Sequence changes in a minibinder against the chaperone NapD

Target, NapD from Sphaerotilaceae (possibly a single domain of it): MSTAPQTADDPEIHIAGVLVQARPEAVGALRTAITALADTELVGAGDDGRIAVVVEGVGAASVLQVLDALRELPGVLNVALVYQHAEPRSALQQGVTP

Starting binder: QPFFPKPFGPEESKDLRKMDKLLMQYLAEGKLRTKEEIKEFLKQFPSLSGKFIEYIAEEAARAIKAFFQ

Predicted complex (target, then binder):
């Protein structure tokens, strides 16, 4: 969702699994930089320069913007969108559906 | 409206968070590469529908193949 009726305050949250390949010597700095990005969670990083990131954003465009931001970070060689799914925000925030 | 099956309720939302983190970690470590390996891994999340598992496994396997060539 990036355009919704005025009564819809429950936008879809897009969640993407993203793999980053970076120079191994850049991984330390990239942990800091990725952790500082909004809408991202670093979930793994290895000595070989492979970094796993989970990206969340309102609407598909926000996910793409984060991918572009990742590509600009120093030491990043490749960024791949592995998969994506979308859920209403309310479904992710509430504990139980009636 | 959705391009893929939606998960069910809050319990599925909890599984989705666990799935997103664990799957990505395993993919980055090279522990899962094929659609069948990913589908088998995703069966540990019993609240997720089979259609959703199929969808994620297909997308991930395609992307991983290209990424690790």
């Amino acid at each position: 969702m990036s355009t919704a009726p005025q009564t819809a305050d429950d936008p879809e949250i897009h969640i993407a699994g993203v793999l980053v390949q970076a120079r191994p010597e850049a991984v330390g700095a990239l942990r800091t930089a990725i952790t500082a990005l909004a809408d991202t969670e670093l979930v793994g990083a290895g000595d070989d320069g492979r970094i796993a990131v989970v990206v969340e954003g309102v609407g598909a465009a926000s996910v793409l913007q984060v991918l572009d931001a990742l590509r600009e970070l120093p030491g990043v060689l490749n960024v791949a969108l592995v998969y994506q799914h979308a859920e209403p925000r309310s479904a992710l925030q509430q504990g139980v559906t009636p | 409206q959705p391009f893929f099956p939606k998960p069910f309720g809050p319990e599925e939302s909890k599984d989705l968070r666990k799935m997103d983190k664990l799957l990505m970690q395993y993919l980055a470590e090279g522990k899962l590469r094929t659609k069948e390996e990913i589908k088998e891994f995703l069966k540990q999340f019993p609240s997720l529908s089979g259609k959703f598992i199929e969808y994620i496994a297909e997308e991930a396997a395609r992307a991983i193949k290209a990424f690790f060539q």

Every structure below is predicted, and every binding outcome is computed from those structures rather than measured.

Mutant 1. The Met24→Trp, Glu59→Asp variant is predicted to be a far weaker binder than the starting design, which remains the running best. Met24, in binder helix 1, lies against target Gly17, Val18, Leu19, Ala52, Val82 and Tyr83, and Glu59, in binder helix 3, also rests on Tyr83. The mutant cannot be placed reliably on the target. A rigid indole may not fit the hydrophobic patch that flexible methionine fills, though the shorter acid could also contribute.

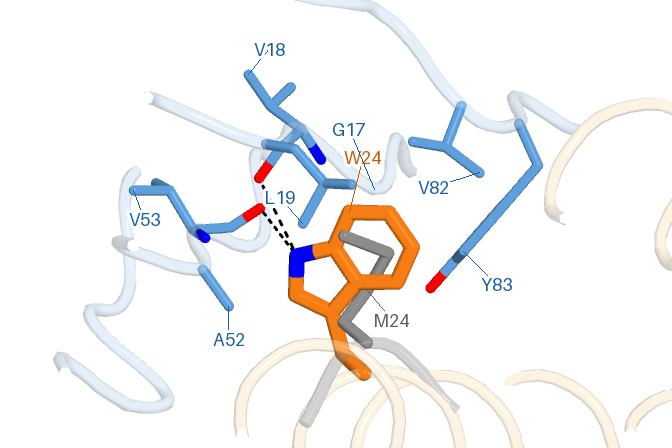
Met24→Trp, with the old side chain in gray, the new one in orange and target residues, including Leu19, Val82 and Tyr83, in blue. Throughout, dashed lines are the polar contacts of just the one model drawn; the text goes by what most predictions agree on, which may be fewer bonds.

Mutant 2. Ala60→Leu with Phe68→Met, both in helix 3 — predicted call: worse. Leucine reaches target Tyr83, which alanine only grazed, but methionine gives up the phenylalanine's contact with target Arg50. Binder Phe52, Tyr55 and Ile56 also lose contacts along target Tyr83 to His85, so the added bulk may disturb how the helix sits.

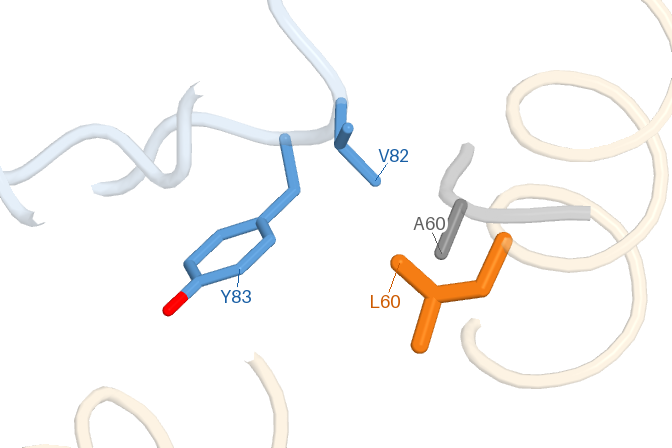
Ala60→Leu beside target Val82 and Tyr83.

Mutant 3. Phe4→Leu with Met19→Tyr appears detrimental to predicted binding. Phe4, in the binder's N-terminal loop, covers target His85 and Ala86, while Met19 in helix 1 touches target Tyr83. Neither replacement holds a steady contact. The binder shifts and its Asp20 loses a hydrogen bond to target His85; either change could be responsible.

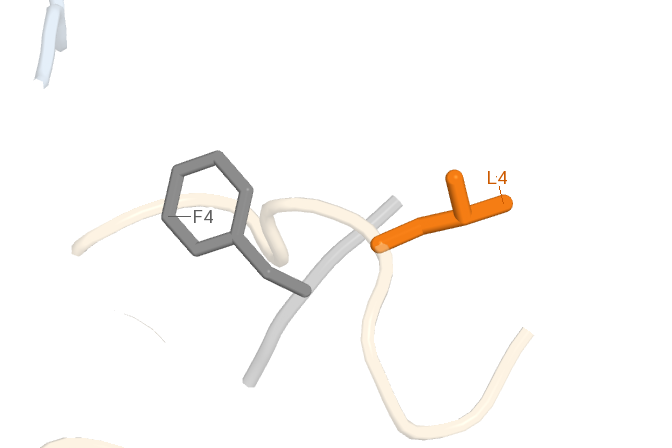
Phe4→Leu, with the old binder laid onto the new pose and no target residue near enough to draw.

Mutant 4. Computed annotation for Phe4→Trp with Phe52→Arg: affinity-reducing. Both binder phenylalanines lie against target His85, one from the loop and one from helix 3. Tryptophan finds no lasting contact, arginine only brushes the histidine, and binder Tyr55 loses its hydrogen bond to the target Gln84 backbone. Lost aromatic packing around the histidine is a plausible cause.

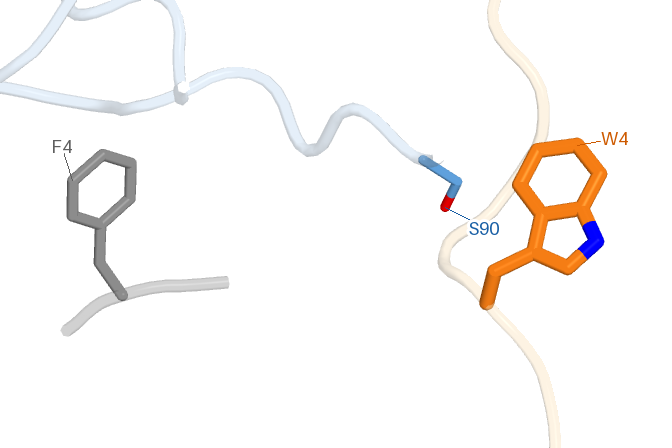
Phe4→Trp near target Ser90, with the old binder laid onto the new pose.

Mutant 5. Once Ser13→Ile and Leu27→Val are in helix 1, affinity is expected to be about the same. Isoleucine trades serine's hydrogen bond to the target Ala91 backbone for packing against target Ala91, Leu92 and Gly95. Valine meets target Leu19, whereas leucine skimmed target Val82. Gains and losses may cancel, and neither change is kept.

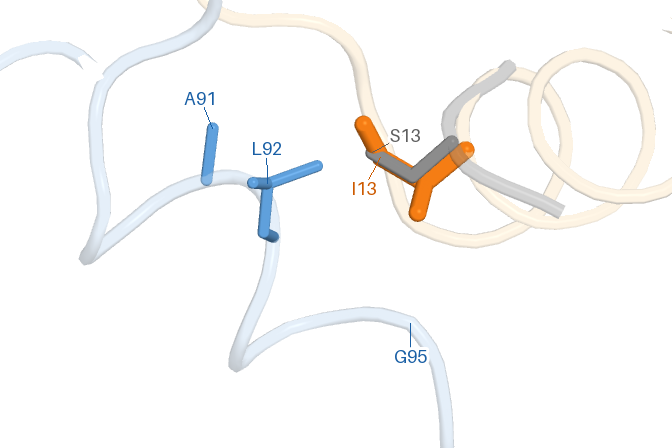
Ser13→Ile with target Ala91, Leu92 and Gly95.

Mutant 6. In the Gln25→Lys, Phe67→Trp variant, the binder's modelled hold on the target is essentially unchanged. Position 25 in helix 1 hardly reaches target Val43 with either side chain. In helix 3, tryptophan keeps phenylalanine's contacts with target Leu19, Gln21 and Ala80, and exchanges target Asn78 for Val20 and Arg50. This patch seems to accept a larger ring without rewarding it, and the pair is dropped.

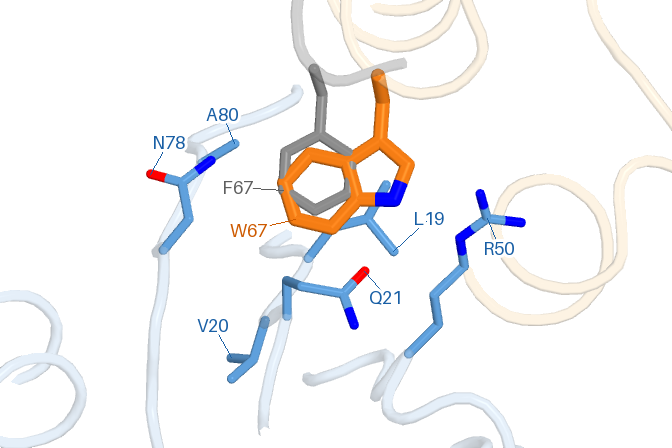
Phe67→Trp among target Leu19, Val20, Gln21, Arg50, Asn78 and Ala80.

Mutant 7. The Tyr55→Val, Ile64→Ala variant is predicted to be a weaker binder than the running best. Shortening these helix 3 side chains removes the tyrosine's hydrogen bond to the target Gln84 backbone and the isoleucine's packing against target Val82. Both replacements are probably too short to reach the target, and their costs cannot be separated here.

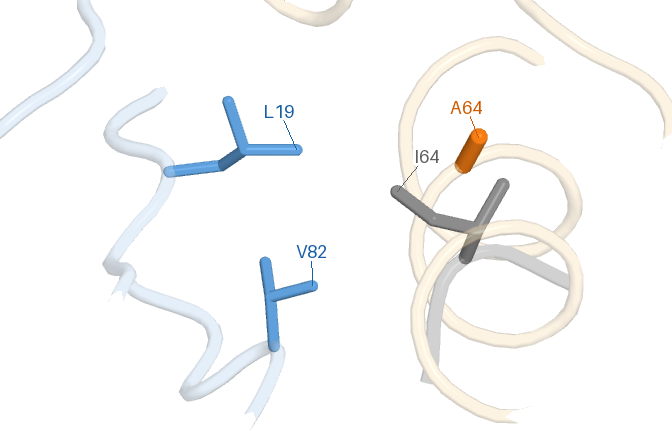
Ile64→Ala with target Leu19 and Val82.

Mutant 8. Pro5→Val with Lys6→Arg — predicted call: far better. In the binder's loop, Pro5 has no stable contact, whereas Val5 forms a backbone hydrogen bond with target Ala86. Binder Phe3 now pairs with the target Gln84 backbone, and binder Pro2 settles against target His14 and Gln84. Arginine gives up lysine's salt bridge to target Glu12 and only grazes target Pro88. Proline has no backbone NH, so replacing it plausibly lets the loop pair with the target like an extra β-strand, although neither change is tested alone. Both are carried forward in the new running best.

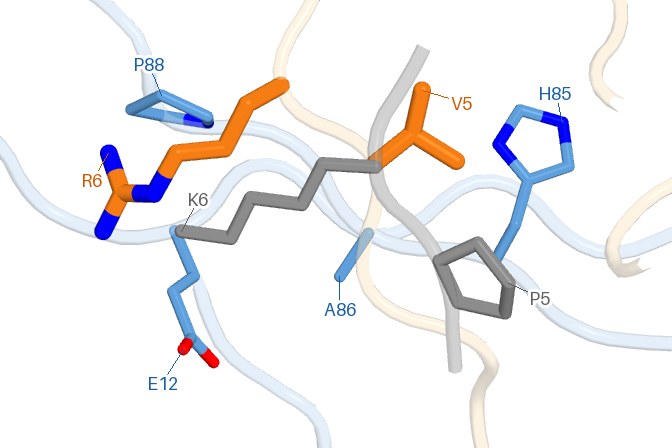
Pro5→Val and Lys6→Arg with target Glu12, His85, Ala86 and Pro88.

Mutant 9. Tyr55→Asn with Phe67→Leu appears inconsequential for predicted binding, and is not kept. Asparagine loses the hydrogen bond to target Gln84. Leucine still covers target Leu19, Gln21 and Ala80, and its backbone hydrogen bonds to that glutamine. The binder shifts, its Phe3 losing a backbone bond to target Ala86 while its Pro2 and Phe4 find new partners. The tyrosine's bond thus seems dispensable, at least when other contacts form.

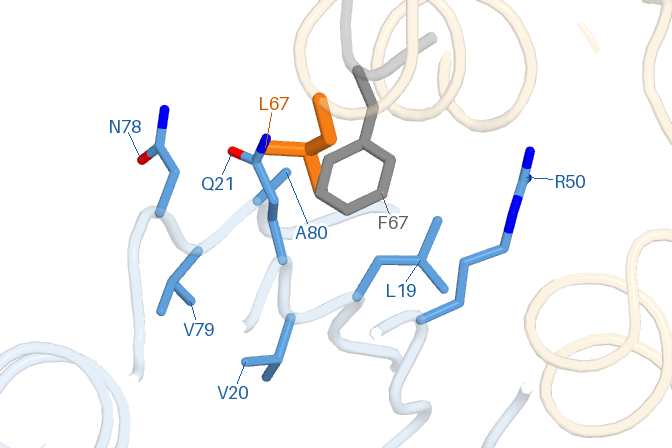
Phe67→Leu with target residues including Leu19, Gln21, Asn78 and Ala80.

Mutant 10. Computed annotation for Phe3→Trp with Phe8→Leu: affinity-reducing. In the binder's loop, Phe3 pairs through its backbone with target Gln84 and Ala86, but tryptophan scarcely reaches Gln84 and the binder moves. Binder position 8 loses only a faint contact with target Gln94. The lost pairing is the likelier cause, suggesting that a side chain can matter even where the backbone makes the bonds.

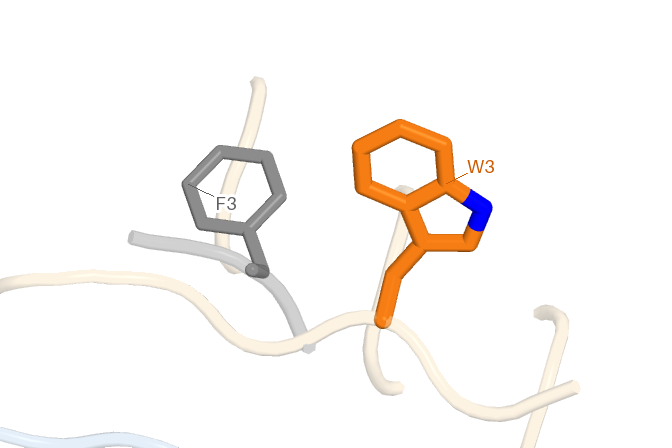
Phe3→Trp, with the old binder laid onto the new pose and no target residue within drawing range.

Mutant 11. Once Pro2→Ser and Asp20→Gly are in the sequence, predicted affinity is lower. Asp20 in binder helix 1 nestles among target Ile15, Val54, Tyr83 and His85, hydrogen bonding to the last two. Glycine retains almost none of this, and serine largely loses proline's packing against target His14 and Gln84. The binder shifts and its Phe3 comes unpaired. Either change may remove an anchor, and glycine may also loosen the helix.

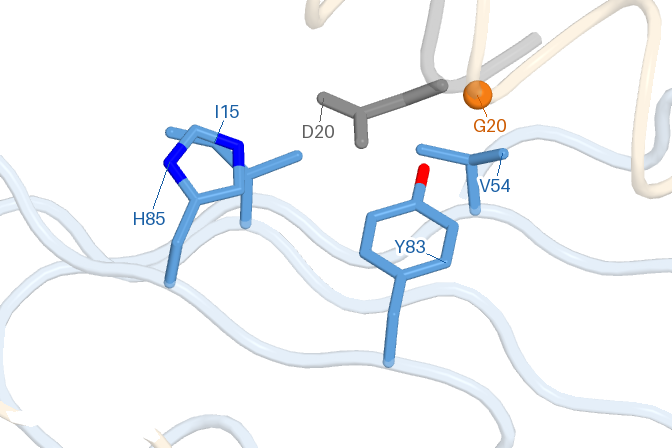
Asp20→Gly with target Ile15, Val54, Tyr83 and His85.

Mutant 12. In the Phe8→Pro, Gln25→Lys variant, the binder's predicted hold is about the same. Proline in the loop rests on target Glu87 and Ala91, where phenylalanine only brushed target Gln94, but binder Pro7, Pro10 and Ser13 each lose a contact. Binder position 25 stays marginal. Contacts seem to be redistributed with no net gain, and the running best stands.

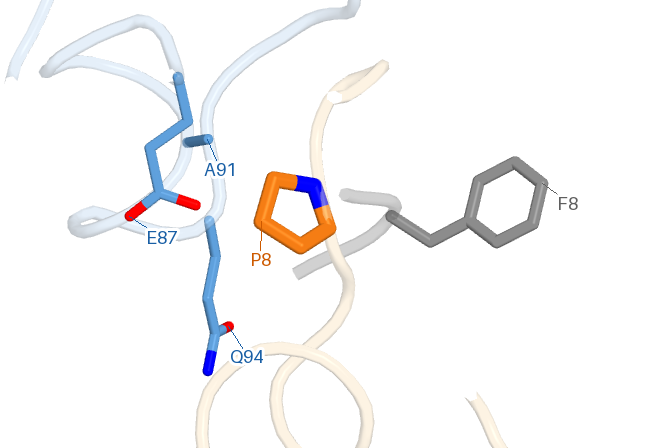
Phe8→Pro with target Glu87, Ala91 and Gln94.

Mutant 13. The Tyr55→Lys, Ala63→Met variant is modelled as a weaker binder than the running best. In helix 3, methionine extends alanine's contact with target Val82 to Ala80 and Leu81, while lysine loses the hydrogen bond to target Gln84. The binder shifts and its loop rearranges. Mutant 9 shows much the same losses without a penalty, so the contacts do not fully explain this result.

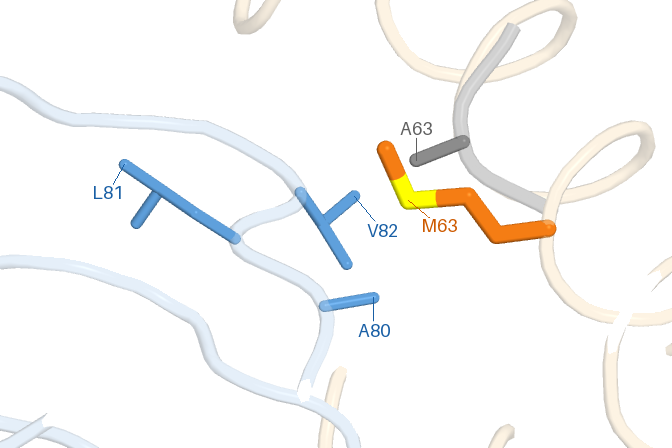
Ala63→Met against target Ala80, Leu81 and Val82.

Mutant 14. Ser13→Glu with Lys21→Arg, both in helix 1 — predicted call: better. Arginine preserves lysine's salt bridge to target Glu41 and its packing against target Val43. Glutamate touches target Leu92, but puts a negative charge near target Glu87, to which serine was hydrogen bonded. These contacts do not account for the gain, though arginine's broader charged group or glutamate's greater preference for helices might help. Both changes join the running best.

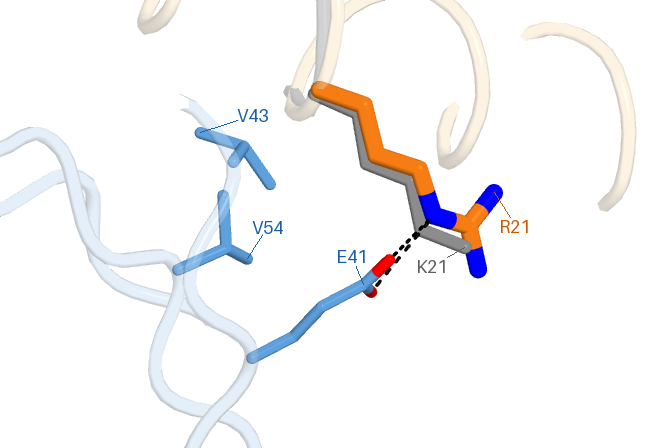
Lys21→Arg with target Glu41, Val43 and Val54.

Mutant 15. Phe4→Ile with Leu16→Ala appears detrimental to modelled binding. Binder position 4 moves from target Glu12 and Ala86 to target His14, Gln84 and His85. Binder Val5 takes over from Phe3 in pairing with target Gln84, which suggests that the loop slips along the strand. In helix 1, alanine still touches target His85, but has less surface to offer than leucine.

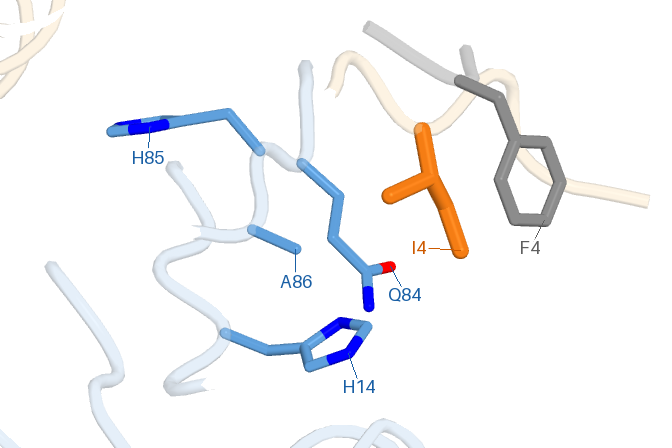
Phe4→Ile with target His14, Gln84, His85 and Ala86, the old binder laid onto the new pose.

Mutant 16. Computed annotation for Leu16→Ala with Phe67→Leu: affinity-reducing. Alanine this time all but loses target His85. Leucine at binder position 67 keeps only target Leu19, letting go of Val20, Gln21, Arg50 and Ala80. Since Phe67→Leu is tolerated in mutant 9 and both Leu16→Ala mutants fare worse, suspicion falls on the alanine, though it is never isolated.

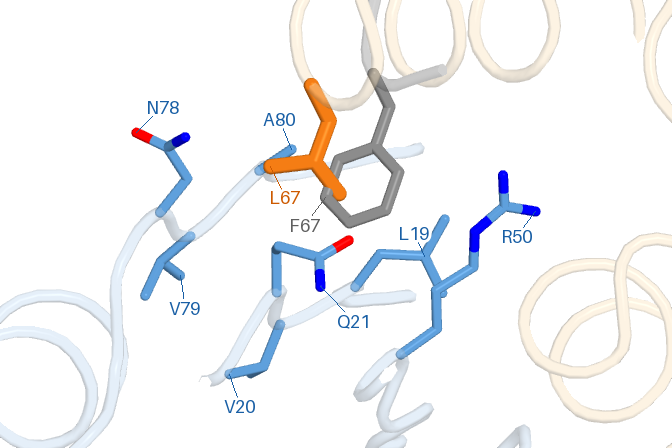
Phe67→Leu with target residues including Leu19, Val20, Gln21 and Arg50.

Mutant 17. Once Asp20→Met and Phe52→His are in the sequence, affinity is expected to be far lower. Methionine still lies against target Ile15, Val54 and Tyr83, but lacks aspartate's hydrogen bonds to target Tyr83 and His85. The new histidine bonds to that tyrosine in place of phenylalanine's packing against target His85. Binder Phe3 and Val5 lose their backbone pairing, and binder Arg33 approaches the like-charged target Arg50. Depriving target His85 of these partners may unsettle the neighbouring strand pairing.

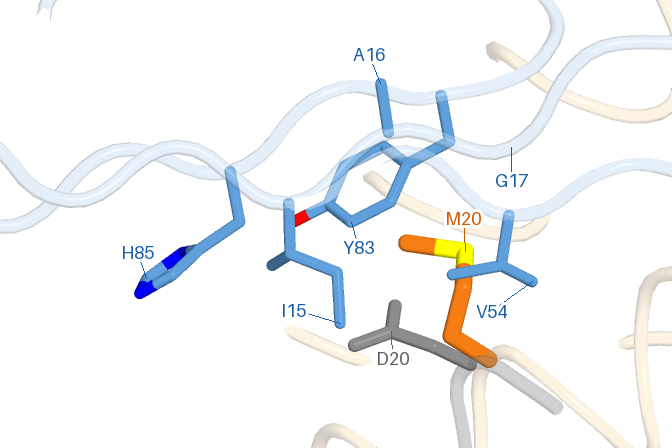
Asp20→Met with target residues including Ile15, Val54, Tyr83 and His85.

The best design overall is mutant 14, which carries Pro5→Val, Lys6→Arg, Ser13→Glu and Lys21→Arg. It is predicted to bind far better than the starting design, and its interface is modelled with confidence.

Final binder: QPFFVRPFGPEEEKDLRKMDRLLMQYLAEGKLRTKEEIKEFLKQFPSLSGKFIEYIAEEAARAIKAFFQ

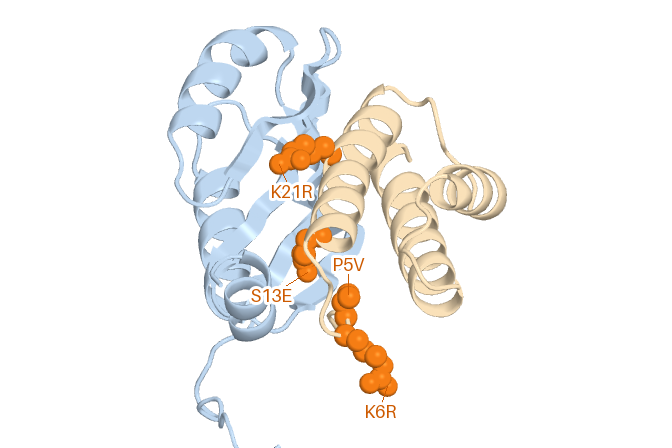
The final complex, with the target in pale blue, the binder in pale orange and side chains that differ from the start as orange spheres.

The predictions favor a binder whose N-terminal loop pairs, backbone to backbone, with target Gln84 and Ala86. Binder Phe3 and Val5 make those bonds while Pro2 and Phe4 pack alongside, so position 5 appears to need a free backbone NH. Every mutant that replaces Pro2, Phe3 or Phe4 fares worse. Because all changes come in pairs, such single-position preferences remain inferences.

In binder helix 1, the predictions favor Asp20 hydrogen bonding to target Tyr83 and His85, a leucine-sized side chain at 16 against that histidine, and flexible, hydrophobic Met24 on the patch around target Leu19 and Val82. Positive charges at binder positions 17 and 21 complement target Glu56, Glu87 and Glu41. In helix 3, they favor Phe52 against target His85, alanine at 60 and 63, and a sizeable hydrophobic residue at 67 over target Leu19. Binder positions 8, 13 and 25 look more permissive.

The main changes to avoid, on these predictions, are tryptophan at 24, loss of the hydrogen bonding at 20, and replacements that strip packing from target His85 or undo the loop's pairing with the target strand.